# Side-chain changes in a minibinder against a DUF1934 domain-containing protein

The target was a DUF1934 domain-containing protein from Thomasclavelia: MMEPIKVKYRSVFKYDSHQETIKFDTNGYLKNTSNGKTISFKGDKEIKIEIMLDKVILHNGKSVLHLVLNDEIVNEYETDYGVVLLKTKLISYQYENPLKLRYELYDGNNLISSVYLMVSYLQLEN

The starting design was a 64-residue minibinder: MSSIRRKAIEIFLEIHQAENLGGSVSVSYEEVIELVEALKPEDEKLARFLYRFFERYFSEEEEQ

Structure prediction before any mutation:
Amino acid sequence: MMEPIKVKYRSVFKYDSHQETIKFDTNGYLKNTSNGKTISFKGDKEIKIEIMLDKVILHNGKSVLHLVLNDEIVNEYETDYGVVLLKTKLISYQYENPLKLRYELYDGNNLISSVYLMVSYLQLEN
Amino acid sequence: MSSIRRKAIEIFLEIHQAENLGGSVSVSYEEVIELVEALKPEDEKLARFLYRFFERYFSEEEEQ
């Protein structure tokens, strides 16, 4: 059952010589499952975050990143223009509200970005 | 990894995240095409992918 929520999204992408901050508030949905929870909302494309005990799956349309605690995952990051290989390493992870995670993005063995992501949500009461 | 390759992937990630989560980036069409041309001898497959991606992004931005 999907529950309506208000979502507060914040992320920081730290690159070699600069950083980018993305923040916004939006409406979305929460789905609780036996394995965890899923937060979804719509920016330009549908964004879905699958939240499990030791794993987060970030969906950006058909583009998917798997973040597994203390593991390195090579992702075939599919876009409408082809596939790029991005490796992820989930460094730290708080799966309770707010969701907080730090992960690293690699091209091969070369670090491209260190990312902090925070997602907080409030269920809308009825 | 070359500095050209790193910068091209960083710009791809910045644009991709901005498109999907909202926002804009400060990079120009000229900068990204120059990077793609410089990348071709190092990794033609990645350069072709990035060319298509950047061309679409900047074409849509001009239509607004």

All structures and binding changes described here were predicted computationally, and none was observed experimentally.

The site consisted mostly of β-strands and their adjoining loops. Helix 1 of the binder ran from target Asp107 and Ile112, past Tyr15, to a hydrophobic patch formed by target Tyr9, Ile22, Phe24 and Ile47. Helix 3 lay against the target loop carrying Tyr81. Each variant was built on the best design so far, called the baseline, and compared with it. All swaps refer to binder residues.

1. The first variant made Arg6→Lys/Glu14→Gln/His16→Ala in helix 1. Arg6 had hydrogen-bonded to the backbone of target Leu111, and His16 to target Tyr77. Glu14 had contacted target Tyr15, His18 and the like-charged Glu20. With these swaps, the modelled complex appeared as stable as the baseline, and they were not kept. Lys6 added a salt bridge to target Asp16 and Gln14 removed the close pairing of negative charges, but Ala16 lost the hydrogen bond. Gains and losses may have cancelled, or each may have been small.

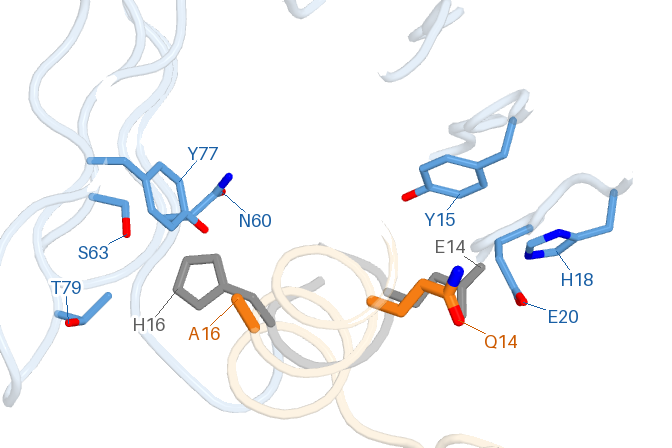
Glu14→Gln and His16→Ala near target Tyr15, His18, Glu20 and Tyr77, with old side chains in gray, new ones in orange and target residues in blue. Dashes in these pictures mark polar contacts in a single prediction; the discussion ignores those that don't recur across predictions.

2. Ile9→Gln/Phe12→Gln/Leu21→Asp changed the hydrophobic face of helix 1. Ile9 had rested against target Asp107 and Ile112, Phe12 against target Thr79 and Val84, and Leu21 in the hydrophobic patch. Placed in the baseline, the swaps shifted predicted binding unfavorably. The binder could not be positioned reliably. Burying polar groups, particularly a carboxylate, was probably costly, although no single swap could be blamed.

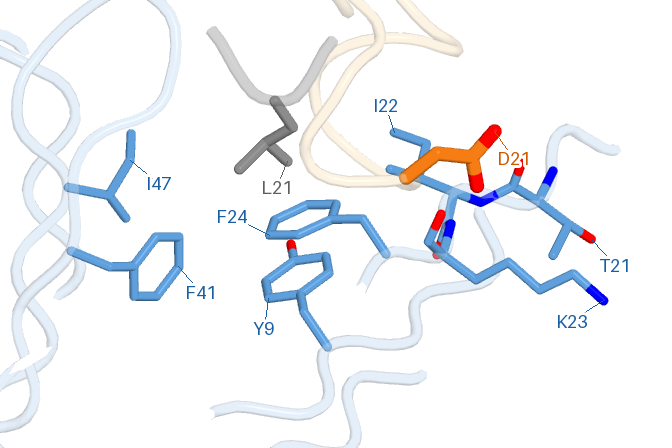
Leu21→Asp, laid onto the earlier design's pose, among target Tyr9, Ile22, Phe24 and Ile47.

3. Consider next His16→Ala alone, which removed the ring that had leaned on and hydrogen-bonded to target Tyr77. It did not appreciably change predicted binding, and the baseline stood. Ala16 only grazed that tyrosine, while binder Gln17 gained a hydrogen bond to target Tyr15. The histidine apparently offered little net benefit.

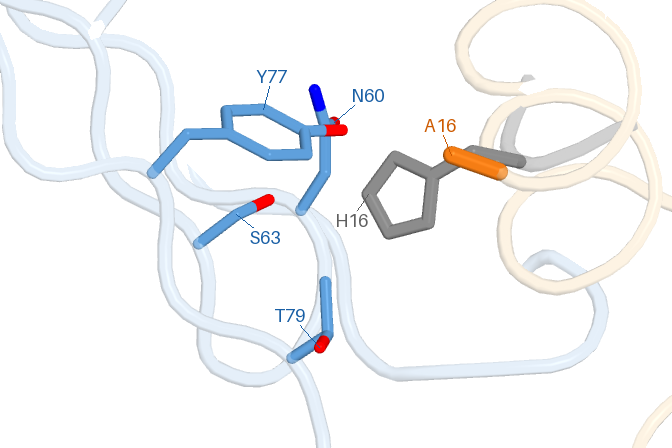
His16→Ala beside target Asn60, Ser63, Tyr77 and Thr79.

4. Phe12→Ile/Leu13→Tyr/Glu14→Asp altered the middle of helix 1. Phe12 had met target Thr79 and Val84, Leu13 had brushed target Tyr15, Leu86, Leu105 and Ile112, and Glu14 had hydrogen-bonded to target His18. Computed binding came out weaker than for the baseline. No dependable placement emerged, so crowding by the larger tyrosine and the poor helix-forming tendency of aspartate remained only possible causes.

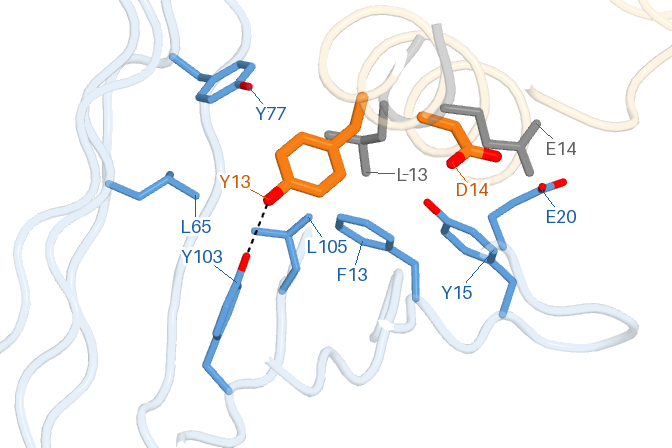
Leu13→Tyr and Glu14→Asp with target Phe13, Tyr15, Glu20 and Leu105.

5. Arg5→Asn replaced the helix 1 residue that formed a salt bridge with target Asp107. Against the baseline, it likely lost on predicted binding. The variant's contacts were uncertain, but a short, neutral asparagine cannot form that bridge, which suggested that the charge pair helped anchor this end of the helix.

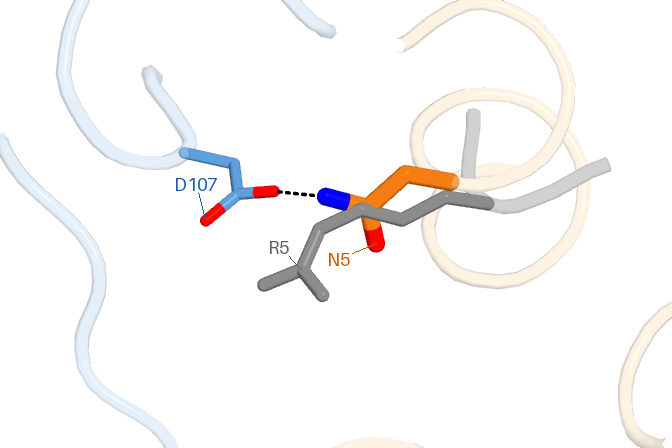
Arg5→Asn opposite target Asp107.

6. Glu19→Ser/Phe53→Val involved both interface helices. Glu19 had scarcely reached target Asp44, whereas Phe53 had lain against target Tyr81. In the model, the swaps appeared to leave the binder worse at binding the target. Its position was unresolved. Loss of the aromatic contact was a plausible cause, but serine might also have weakened helix 1.

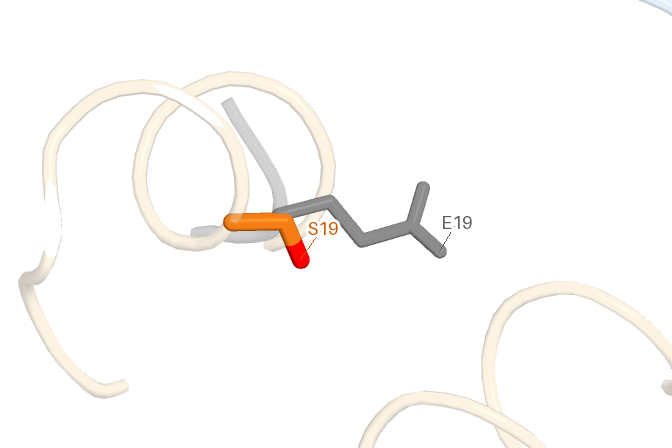
Glu19→Ser, with no target residue close enough to be drawn.

7. Ile9→Leu/Glu10→Gln changed neighbours in helix 1. Ile9 had touched target Asp107 and Ile112, and Glu10 target Tyr15. Carrying both swaps, the modelled complex appeared more stable than the baseline, and the variant took its place. Leu9 stayed against target Asp107, while Gln10 added contact with target Ile112 and a hydrogen bond to its backbone. Binder Arg6 gained a salt bridge to target Asp16, and binder Leu13 settled against target Leu105 and Ile112. An amide can donate hydrogen bonds and probably suited these acidic surroundings better than a carboxylate, though the swaps were not separated.

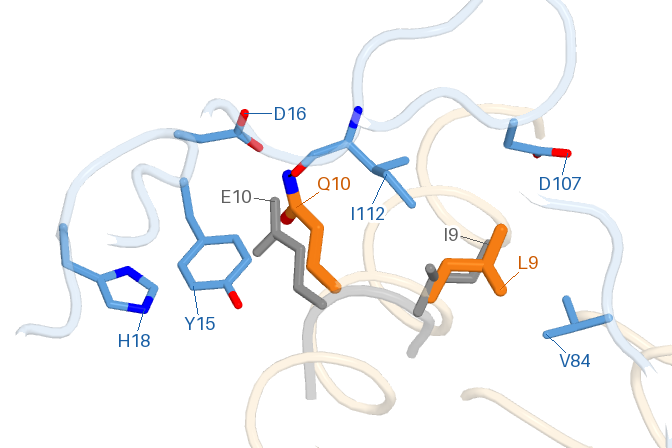
Ile9→Leu/Glu10→Gln near target Tyr15, Asp16, Asp107 and Ile112.

8. Phe49→Ile replaced a helix 3 ring that now lay across target Tyr81, Gly82, Val83 and Val84. Introduced into the baseline, it produced a large favorable shift in predicted binding and was carried forward. Ile49 retained only target Tyr81 and Gly82, so the contacts alone did not explain the gain. A smaller aliphatic side chain may have let the helix sit more comfortably against the loop.

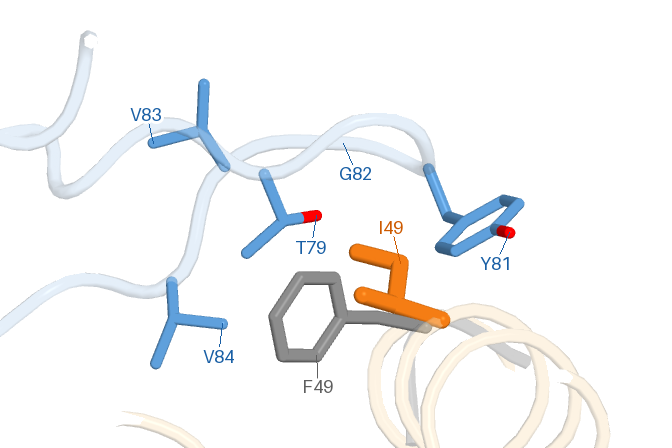
Phe49→Ile beside target Thr79, Tyr81, Gly82, Val83 and Val84.

9. The next case was Leu46→Phe/Arg56→Lys in helix 3, where Leu46 had skimmed target Val84 and Arg56 had rested on target Tyr81. The pair hurt predicted binding. Phe46 made fuller contact with the valine and Lys56 stayed on the tyrosine, but binder Gln10 lost a hydrogen bond to target Asp16, and binder Leu13 drew away from target Ile112. The changes in helix 3 may thus have disturbed the seating of helix 1.

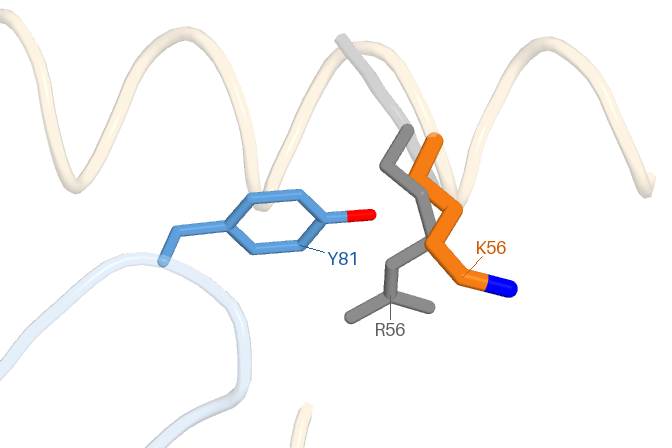
Arg56→Lys next to target Tyr81.

10. Phe53→Tyr added a hydroxyl to the helix 3 ring adjoining target Tyr81. Computed binding came out about equal to the baseline, which was retained. Tyr53 kept that contact and also reached target Thr79, suggesting that either aromatic ring could serve.

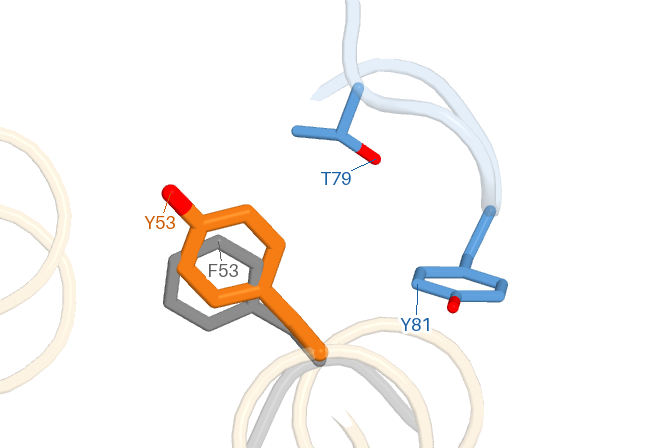
Phe53→Tyr with target Thr79 and Tyr81.

11. Asn20→Asp/Leu21→Tyr altered the end of helix 1. Asn20 had made backbone hydrogen bonds with target Asp44 and Lys45 and touched target Asn60, while Leu21 had occupied the hydrophobic patch. The prediction was a likely loss against the baseline. Asp20 exchanged the backbone bonds for a salt bridge to target Lys45 and a hydrogen bond to target Asn60, and Tyr21 lacked the contact with target Tyr9. The new polar interactions apparently did not repay the lost backbone pairing, a poorer fit in the patch, or both.

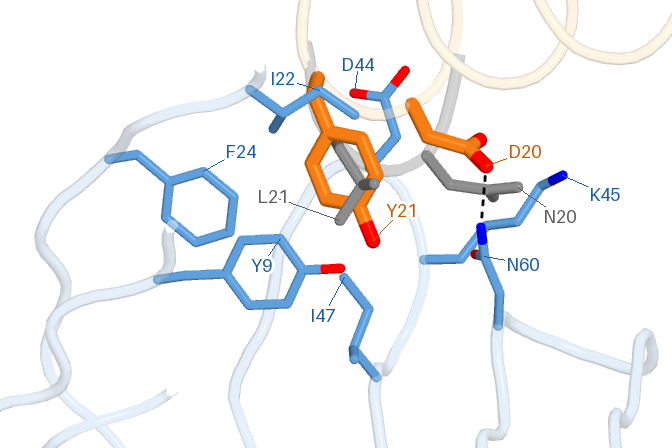
Asn20→Asp/Leu21→Tyr among target Tyr9, Ile22, Phe24, Lys45 and Asn60.

12. Gln17→Asn/Glu19→Ala shortened two helix 1 side chains. Gln17 had contacted target Phe13 and Ile22, and Glu19 had lightly touched target Asp44 and Lys45. In the model, the pair appeared to leave the binder better at binding, and this became the baseline. Asn17 preserved those contacts and hydrogen-bonded to target Glu20, which was no longer close to the charge of binder Glu14. Ala19 remained peripheral, and binder Arg56 gained a salt bridge to target Asp80. The added bonds and reduced negative charge near an acidic surface may both have contributed.

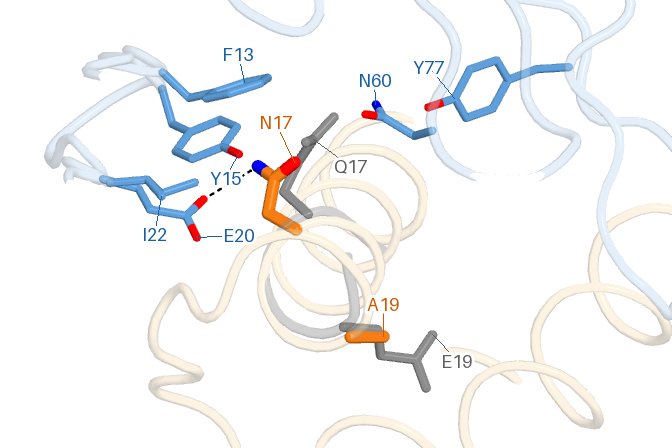
Gln17→Asn/Glu19→Ala with target Phe13, Tyr15, Glu20 and Ile22.

13. Phe12→Tyr/Asn20→Gln/Arg56→Val spanned the interface. Phe12 had nestled against target Tyr77, Thr79 and Val84, Asn20 had paired with the target backbone, and Arg56 had engaged target Asp80 and Tyr81. With these swaps, the modelled complex appeared far less stable than the baseline. No trustworthy arrangement was obtained. A buried hydroxyl, disturbed backbone pairing and the missing salt bridge were all possible explanations.

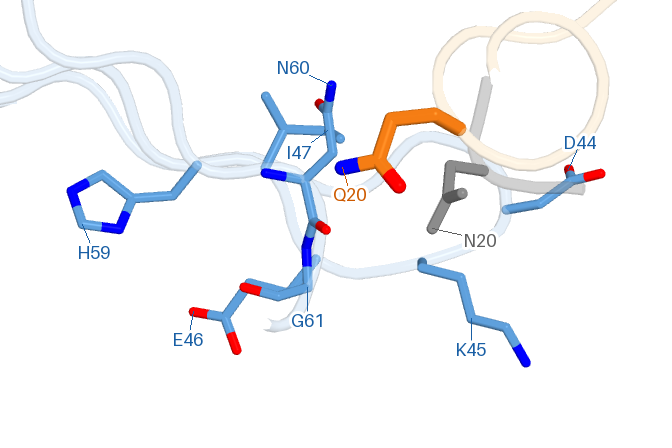
Asn20→Gln, laid onto the earlier design's pose, near target Asp44, Lys45 and Asn60.

14. Ile49→Val trimmed the helix 3 side chain touching target Tyr81 and Gly82. Placed in the baseline, it left predicted binding about where it was, and isoleucine stayed. Val49 held the same contacts, although binder Arg56 lost its salt bridge to target Asp80. Either compact branched residue seemed to fit, and the bridge seemed dispensable.

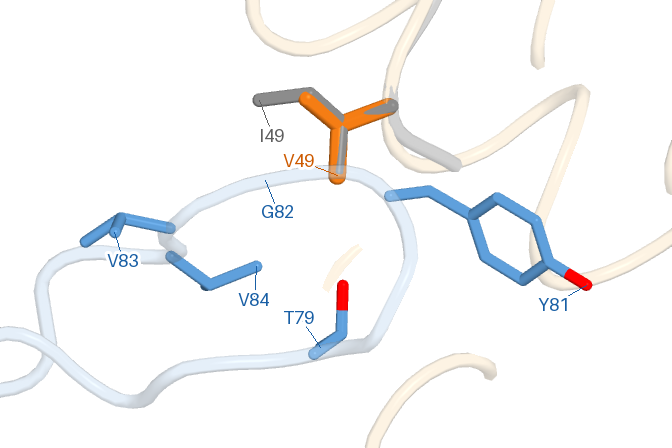
Ile49→Val beside target Tyr81, Gly82 and Val84.

15. Gln10→Arg/Ala18→Lys/Ile49→Phe enlarged three side chains. Gln10 had touched target Tyr15 and hydrogen-bonded to target Asp16 and Ile112, Ala18 had just reached target Asp44, and Ile49 had met target Tyr81 and Gly82. Against the baseline, the variant likely lost on predicted binding by a wide margin. Arg10 lay against target Tyr15 and His18 without those hydrogen bonds, Lys18 gained nothing, and Phe49 again extended to target Val83 and Val84. Binder Asn17 also lost its bond to target Glu20. The result fitted the preference against Phe49 in variant 8, but the lost hydrogen bonds may have mattered too.

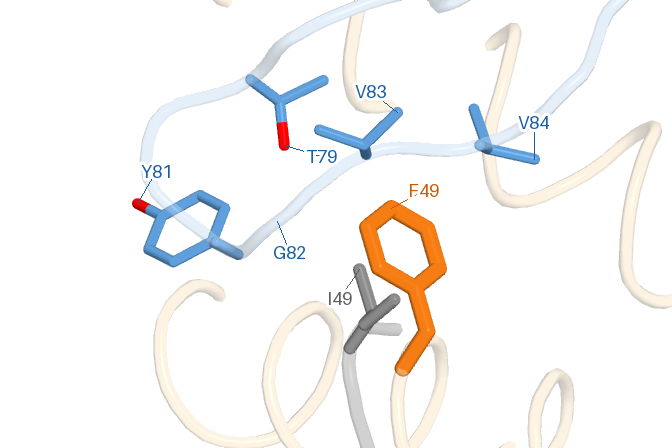
Ile49→Phe with target Tyr81, Gly82, Val83 and Val84.

16. Glu14→Gln/His16→Ala/Phe53→Tyr combined swaps in both helices. Glu14 had touched target Tyr15 and hydrogen-bonded to target His18, His16 had contacted target Asn60, Ser63 and Tyr77, and Phe53 had adjoined target Tyr81. Computed binding came out stronger than for the baseline, and the swaps were kept. Gln14 retained only target Tyr15, Ala16 gave up the histidine's hydrogen bonds, and Tyr53 added target Thr79. Binder Asn20 regained contact with target Asn60. These contacts did not clearly explain the gain. Each swap had earlier appeared in a tied variant, so the benefit probably depended on their combination or on the changed baseline.

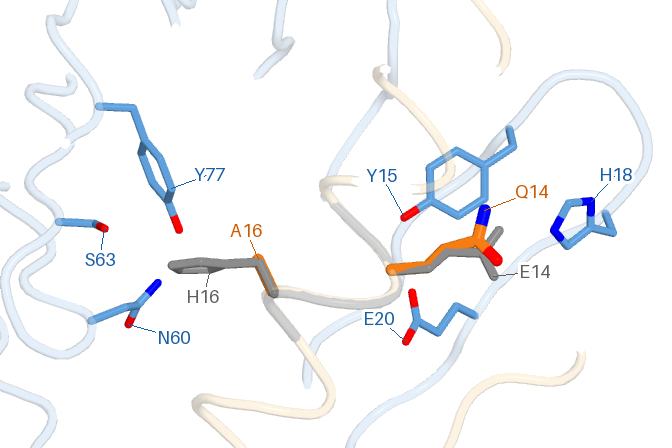
Glu14→Gln and His16→Ala near target Tyr15, His18, Asn60, Ser63 and Tyr77.

Variant 16 was the best design overall, with a confidently modelled interface and far better predicted binding than the start. It carried Ile9→Leu/Glu10→Gln/Glu14→Gln/His16→Ala/Gln17→Asn/Glu19→Ala/Phe49→Ile/Phe53→Tyr.

Its sequence was: MSSIRRKALQIFLQIANAANLGGSVSVSYEEVIELVEALKPEDEKLARILYRYFERYFSEEEEQ

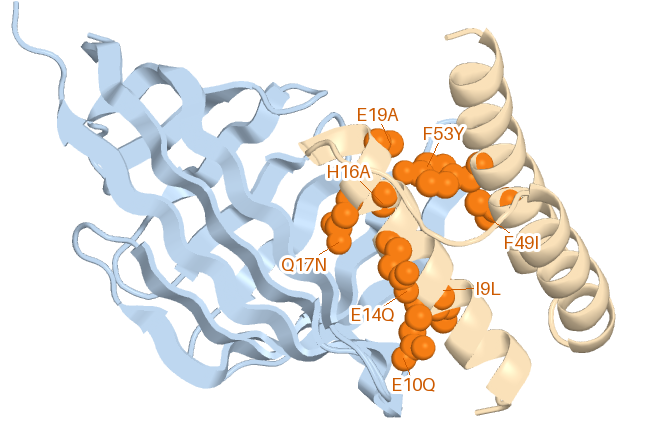
The final complex, with the target in pale blue, the binder in pale orange and side chains that differ from the start as orange spheres.

For this target, the predictions favored a binder whose helix 1 presented a hydrophobic face of Leu9, Phe12, Leu13 and Leu21. Polar anchors accompanied it: Arg5 for target Asp107, Arg6 and Gln10 for target Asp16 and the backbone around Ile112, Asn17 for target Glu20, and Asn20 for backbone pairing with target Asp44 and Lys45. Neutral residues replaced glutamate at binder positions 10, 14 and 19, though always alongside other swaps, and position 16 needed no large side chain. On helix 3, the clearest preference was for isoleucine or valine over phenylalanine at position 49, with an aromatic residue at 53 beside target Tyr81. The predictions argued against removing binder Arg5 and, less certainly because the swaps were grouped, against making the hydrophobic face polar or enlarging binder positions 10, 13, 21 and 46.